The target is a bacterial VOC domain-containing protein.

Target sequence: MLDHVSLTVADLARAEHFYDAIFAALDVPKVGSDHADAWIGYGERSDADHPERSYFSVRLGPAPDDAPRRHYCFKASTRAAVDAFWQAGVTHGGFDLGAPGLRHYHASYYAAFLFDPDGNRIEAVCHRADAG

Starting binder sequence: QLIDLSAIENPADLTPEQFQEVLEQNWFAFMKRQTLRHYKKNGKLSKSGKKVLKMILEQAPPELQKKNKKIMKAVMKAVKKELKKKKQ

Computed backbone of the complex, before any changes:
């Protein structure tokens, strides 16, 4: 559905410290970084052979006034990855908005919620009951 | 009782008390940054900024909501010190 998403942050180094940690916890590779062009990327770039890929970019710029209302949710392959996402986030400049646990959306919805350092709401979710 | 977040090797080793302190330190630093971001050139907090800060405070976990008044008092004090330093 989404090919890519761009997120604006006020301090790129601070955001990189946070996003490197949470995406490592989710086993999401770093696409690249360019502090001169004020850009960091995570995930996988699409090409002609892999049109289904998607990636998430972080760009330096003015943080939007309504950043607390923005919401980005990342898939986690295991419940342990959701736990690691949350622990990595709160120790690398993020803020807890909901500790790892089941939610009432469906029987196996296991998620955690954070603010990033600029107040963007992010979530990681695992939909499977088992690690796997 | 400030915890050096850069020195945390394994967050799972934190006691419940140490972990709560980490959450409060993060909340203070976050609220300070958000508050400073919304100060105008005239040294006054913007009307739209007050709205954003209220929206953020309402999303705080229940444990921190009990402390929001105290935390924001400390935040405003720190913000005013920061703004005075910019005149130097």
């Amino acid at each position: 559905m989404l090919d890519h998403v761009s997120l604006t942050v006020a301090d790129l180094a601070r955001a990189e410290h946070f996003y490197d940690a949470i995406f490592a916890a989710l086993d999401v590779p770093k696409v690249g970084s360019d502090h001169a062009d004020a850009w960091i990327g995570y995930g996988e770039r699409s090409d002609a052979d892999h049109p289904e890929r998607s990636y998430f970019s972080v760009r330096l710029g003015p943080a939007p006034d309504d950043a607390p209302r923005r919401h980005y949710c990342f898939k986690a392959s295991t419940r342990a990855a959701v736990d690691a996402f949350w622990q990595a986030g709160v120790t690398h400049g993020g803020f807890d908005l909901g500790a790892p646990g089941l939610r009432h959306y469906h029987a196996s919805y296991y998620a955690a919620f954070l603010f990033d350092p600029d107040g963007n709401r992010i979530e990681a979710v695992c939909h499977r009951a088992d690690a796997g | 009782q400030l915890i050096d977040l850069s020195a945390i090797e394994n967050p799972a080793d934190l006691t419940p008390e140490q972990f709560q302190e980490v959450l409060e330190q993060n909340w203070f630093a976050f609220m300070k940054r958000q508050t400073l971001r919304h100060y105008k050139k005239n040294g006054k907090l913007s009307k739209s900024g007050k709205k954003v800060l209220k929206m953020i405070l309402e999303q705080a976990p229940p444990e921190l909501q009990k402390k929001n008044k105290k935390i924001m008092k400390a935040v405003m004090k720190a913000v005013k010190k920061e703004l005075k330093k910019k005149k130097q």

Every structure and outcome here comes from computation, with no assay behind it.

## Step 1: I56→A

Is I56→A, in the binder's second helix, likely to gain or lose affinity?

Result: Likely neither. Trimming the branched side chain leaves the binder, as before, without a reliable placement on the target. The starting design remains the baseline.

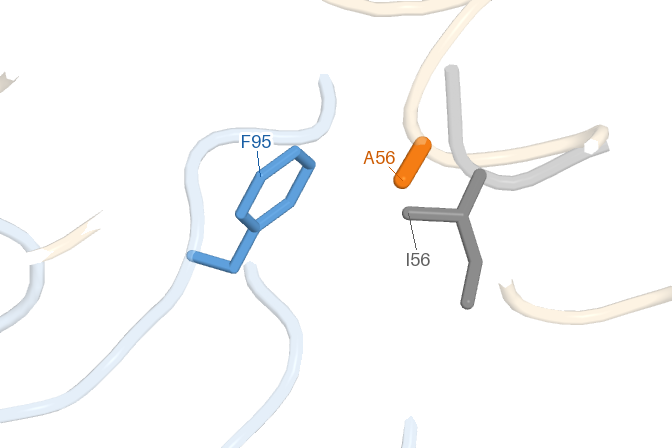
I56→A near target F95, with the old binder overlaid on the new pose; close-ups show old side chains gray, new ones orange and target residues blue. Only one of the repeated predictions is pictured each time, with dashes for its possible hydrogen bonds; only those that persist from model to model count as bonds in the text.

## Step 2: Q20→E and A29→E

How does the binder fare with Q20→E and A29→E in its first helix?

Result: About equally, by prediction. The added negative charge brings no dependable docking, and both swaps are dropped.

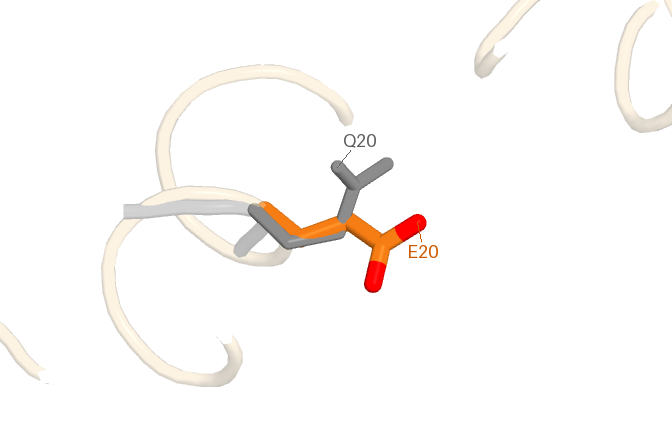
Q20→E, with the old binder overlaid on the new pose and no target residue close enough to draw.

## Step 3: L5→Q and F30→S

Are L5→Q, in the opening loop, and F30→S, in the first helix, an improvement?

Result: No, a predicted step backward. Losing hydrophobic surface may hurt, but neither design docks convincingly, so contacts cannot say which swap matters. The baseline stays.

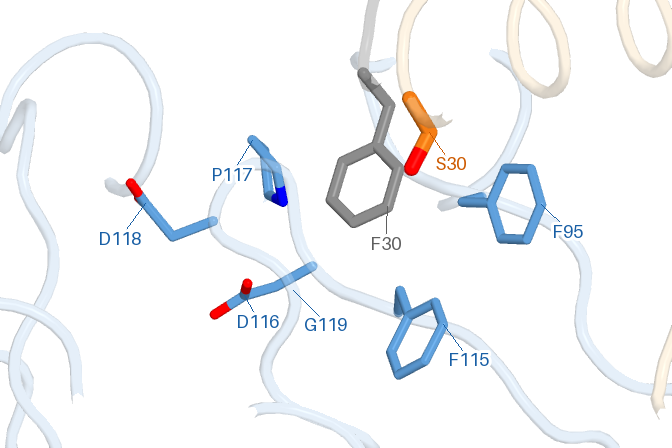
F30→S beside target F95, F115 and D116 through G119.

## Step 4: A78→S

Gain, loss or no change from A78→S in the third helix?

Result: No predicted change. The extra hydroxyl leaves the placement uncertain and is not kept.

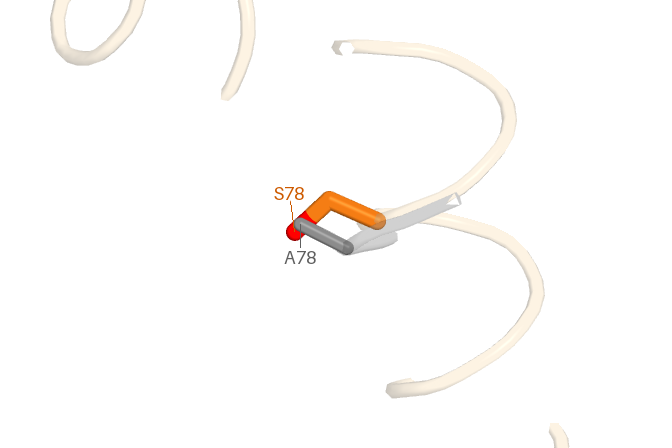
A78→S, with no target residue close enough to draw.

## Step 5: L5→M

Is L5→M likely to raise or lower affinity?

Result: Affinity probably holds. Exchanging one hydrophobic loop residue for another does not settle the binder, so L5 stays.

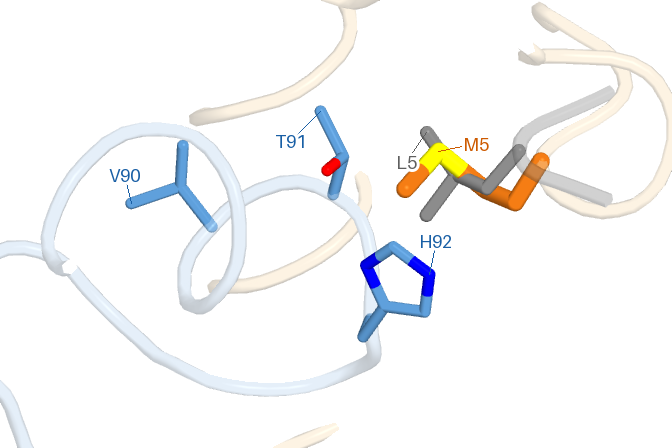
L5→M near target V90, T91 and H92.

## Step 6: W27→M

How does W27→M, in the first helix, compare with the baseline?

Result: It is predicted to fare better. The binder now has a credible placement, with M27 against F95 on a target strand. A flexible methionine plausibly fits beside this aromatic ring where a bulky, rigid tryptophan cannot. This becomes the baseline.

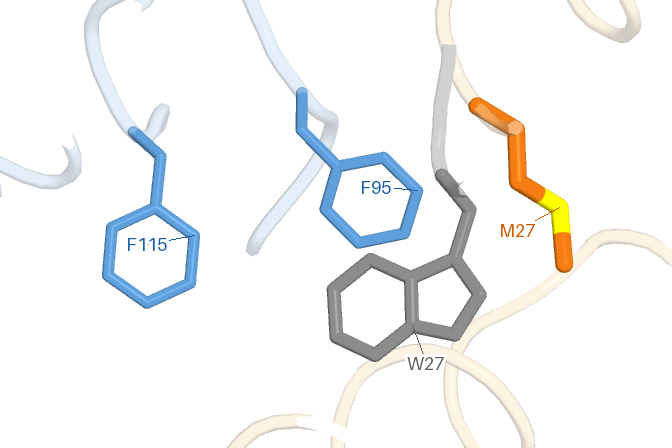
W27→M with target F95 and F115.

## Step 7: Q34→R

Does Q34→R, further along that helix, improve binding?

Result: Yes, a predicted improvement, and it is kept. Q34 grazes target P117, D118 and G119; R34 grazes target D65, D66, D118 and G119. Positive charge should suit these acidic loops, though such light contact is only a partial explanation.

Elsewhere, binder N26, M31 and V52 gain packing against target G93, F95 and D66, respectively. Binder L5 and R33 lose hydrogen bonds to target H17 and G93, and binder I8 leaves target H92.

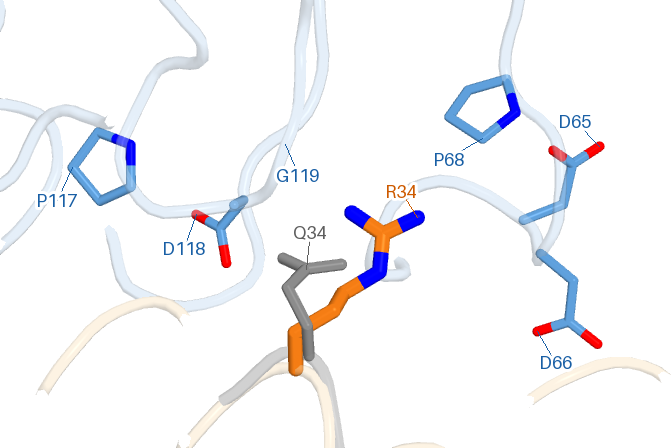
Q34→R with target D65, D66, P68 and P117 through G119.

## Step 8: R33→F

Gain, loss or no change from R33→F in the first helix?

Result: A large predicted loss. R33 lies against target R14, despite their like charges, and hydrogen-bonds to the backbone of target P117. F33 cannot donate that bond and finds no lasting contact. Binder P11, F19 and V22 also lose packing around target Q87, T91 and H92, although binder L5 reaches T91. The hydrogen bond seems worth more than relief from repulsion, and R33 stays.

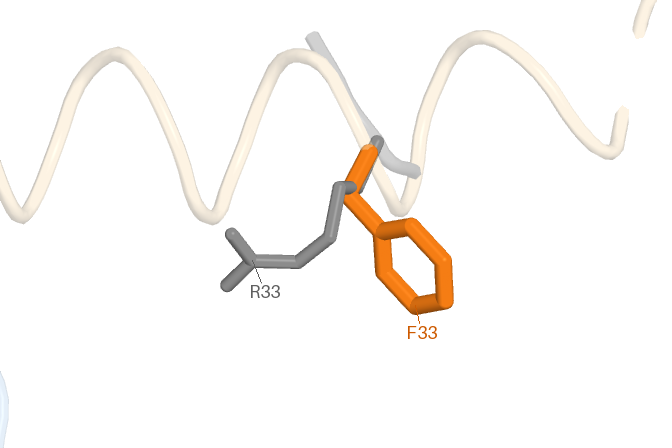
R33→F, with the old binder overlaid on the new pose and no target residue close enough to draw.

## Step 9: L23→F and R33→Y

Are L23→F and R33→Y, both in the first helix, likely to gain or lose affinity?

Result: Likely to lose a great deal. L23 nestles against W86 and V90 on a target helix, and R33 bonds to the target backbone; with both replaced, reliable docking disappears. The outcome echoes the previous aromatic at 33, but the two swaps cannot be separated. Neither is kept.

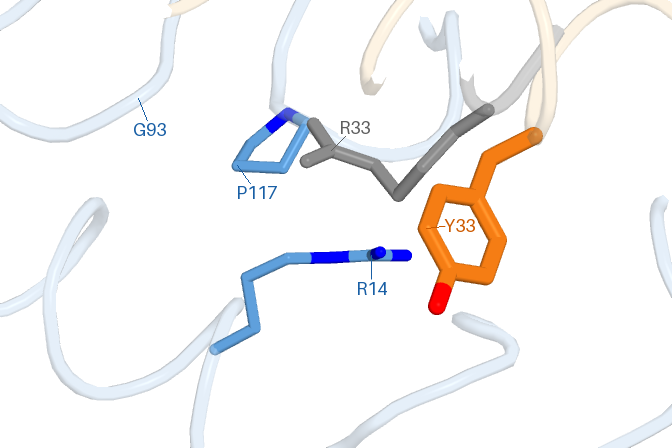
R33→Y with target R14, G93 and P117.

## Step 10: M27→W

How does the baseline fare with M27→W, restoring the original residue?

Result: Far worse, by prediction. M27 rests on target F95, whereas W27 again leaves the placement uncertain. Even with R34 present, tryptophan appears too bulky here. M27 stays.

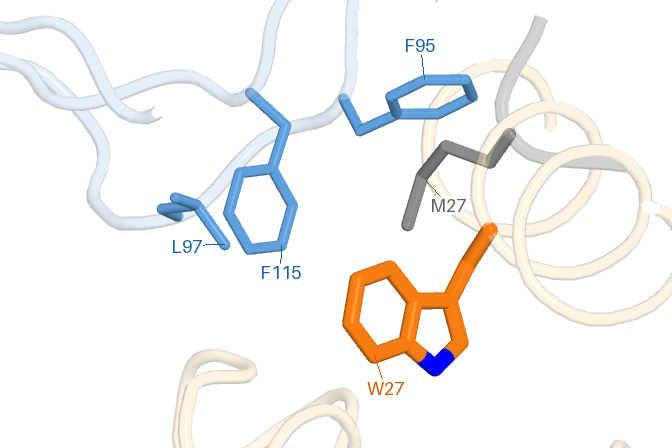
M27→W with target F95, L97 and F115.

## Step 11: N26→H

Is N26→H, the neighbouring position, an improvement?

Result: No, a large predicted setback. N26 hydrogen-bonds to the backbone of target V90 and G93 while fitting against those residues and T91. With histidine, the binder has no trustworthy placement. A ring probably cannot reproduce the small amide's geometry at the end of this target helix, so N26 remains.

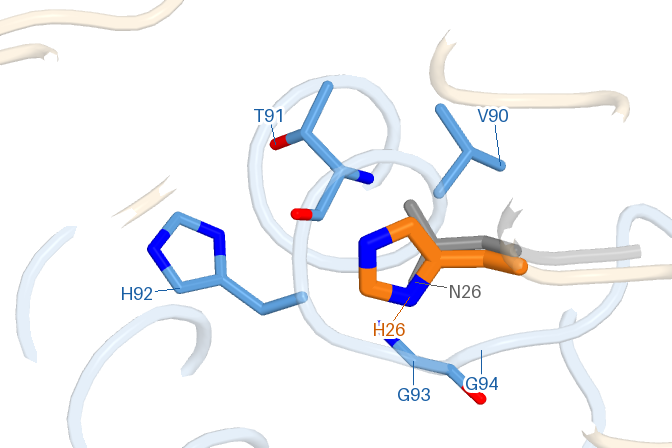
N26→H overlaid on the earlier design's pose, with target V90 through G94.

## Step 12: F19→M

Gain, loss or no change from F19→M, early in the first helix?

Result: A predicted gain, and a new baseline. F19 covers target W86, Q87, V90 and T91, while M19 touches only the hydrophobic W86 and V90.

The benefit may come from letting the rest of the binder settle. Binder Q59 gains a hydrogen bond to target R121, and binder A60 meets target F95. Binder N26 trades its bond to the target's G93 backbone for one to G94, while binder P11 leaves target H92.

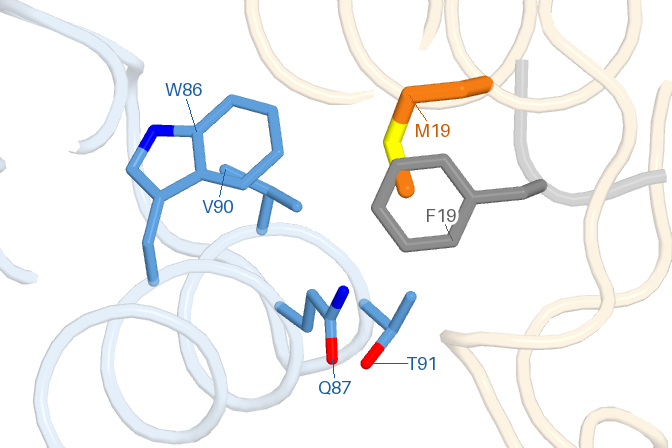
F19→M with target W86, Q87, V90 and T91.

## Step 13: L64→V

Is L64→V, in the third helix, likely to strengthen or weaken binding?

Result: Likely to weaken it greatly. L64 only brushes target D96, yet with the shorter valine the binder no longer docks dependably. That faint contact does not explain so large an effect. The baseline stays.

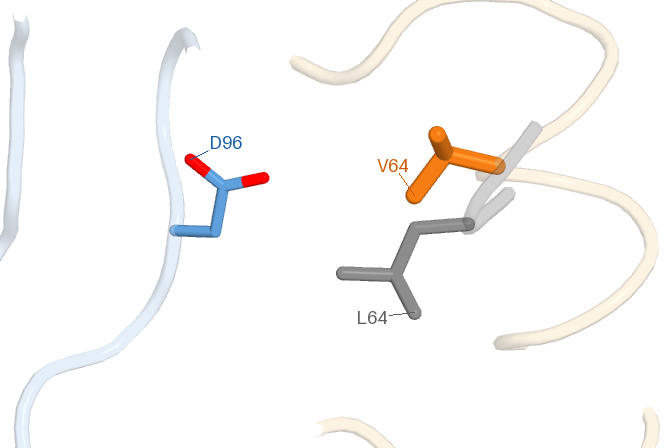
L64→V overlaid on the earlier design's pose, with target D96.

## Step 14: H38→K

How does H38→K, late in the first helix, compare with the baseline?

Result: It is predicted to fare far worse. H38 hydrogen-bonds to target D66, and with lysine the placement becomes unreliable. Positive charge might seem ideal beside an aspartate, but histidine's shape and reach may matter more. H38 stays.

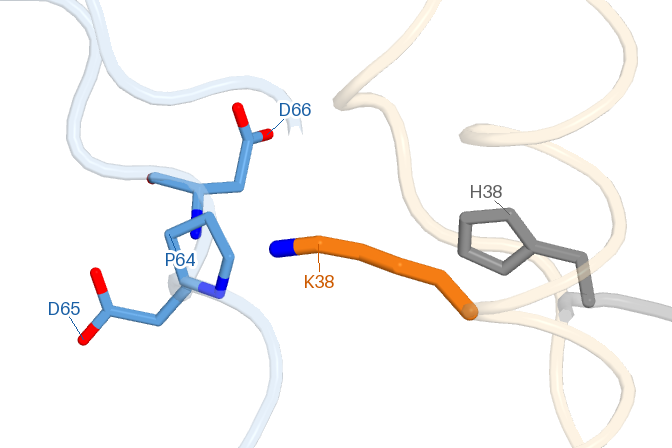
H38→K with target P64, D65 and D66.

## Step 15: P61→E and L64→V

Do P61→E, in the loop before the third helix, and L64→V together improve binding?

Result: Yes, a predicted improvement, and both are kept. P61 sits against target D96 and L97. E61 forms a backbone-to-backbone hydrogen bond with target L97, lies against target G98, R103 and F113, and makes a salt bridge with R103. Unlike proline, glutamate offers both a backbone NH and a negative charge. V64 now fits against target D96 and L97, where L64 only skimmed D96.

Binder L5 gains contact with target T91, binder N26 moves from target G93 to F95, and binder Q59 gains a backbone hydrogen bond with target R121. Binder M27 and F30 lose contact with target F95 and P117, respectively.

Since L64→V alone is predicted to be very harmful, E61 probably makes the difference, though it is never tested by itself.

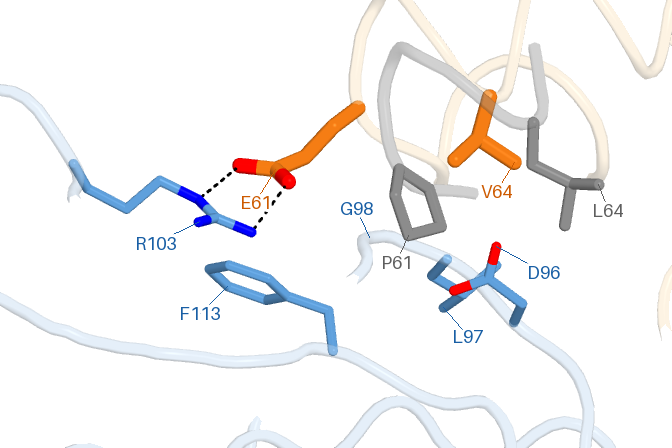
P61→E and L64→V with target D96, L97, G98, R103 and F113, the old binder overlaid on the new pose.

## Step 16: K44→L and M55→R

Gain, loss or no change from K44→L, in a loop, and M55→R, in the second helix?

Result: A predicted loss. Neither residue at 44 holds a lasting target contact. M55 leans on target D66, whereas R55 hydrogen-bonds to the backbone of target P64 and G119 and touches target P68 and F115.

The binder shifts. Its I8, N26 and M27 gain contact with target T91, G93 and F95, but its L5, L23 and N26 lose target T91, W86 and F95, respectively. The new bonds may come at the expense of the overall fit, though neither swap is isolated. Both are dropped.

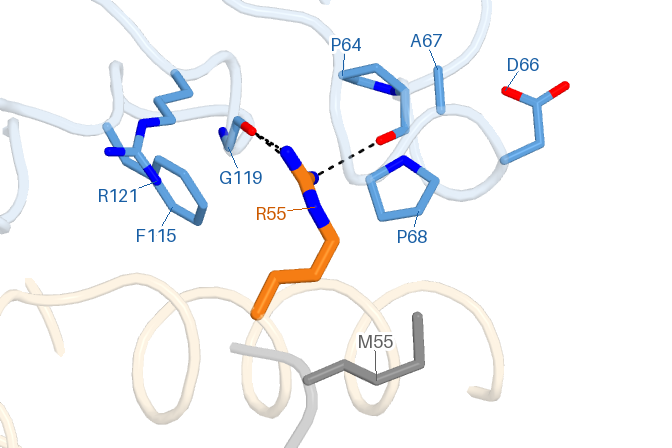
M55→R with target P64, D66, A67, P68, F115, G119 and R121.

## What this target wants

The best design, from step 15, carries F19→M, W27→M, Q34→R, P61→E and L64→V. It has a confidently modelled interface and is predicted to bind far better than the start.

Final binder sequence: QLIDLSAIENPADLTPEQMQEVLEQNMFAFMKRRTLRHYKKNGKLSKSGKKVLKMILEQAEPEVQKKNKKIMKAVMKAVKKELKKKKQ

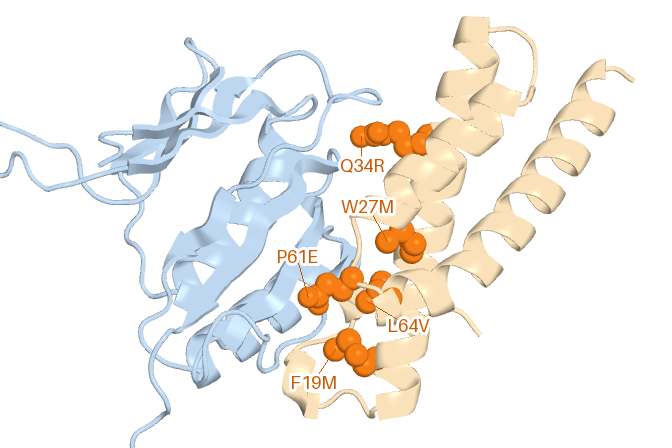
The final complex, with the target pale blue, the binder pale orange and side chains that differ from the start as orange spheres.

The predictions favor nonpolar side chains on the target's helix and strands. Binder M19 and L23 cover target W86 and V90, binder L5 and P11 meet target T91, and binder F30 rests against target F95, F115 and G119. Methionine is preferred to the original aromatics at 19 and 27, although M27 ends without a steady contact.

They also favor hydrogen bonds to the target's backbone, from binder N26 to V90 and from the binder's arginines 33, 34 and 37 to P117, D118 and P64, respectively. Further along, binder V52 and M55 lean on target D66, and binder Q59 bonds to target R121. Binder A60, E61 and V64 gather around target L97, with E61's negative charge answering target R103.

The predictions argue against tryptophan at binder position 27, histidine at 26, aromatics at 33, lysine at 38, and valine at 64 while proline remains at 61.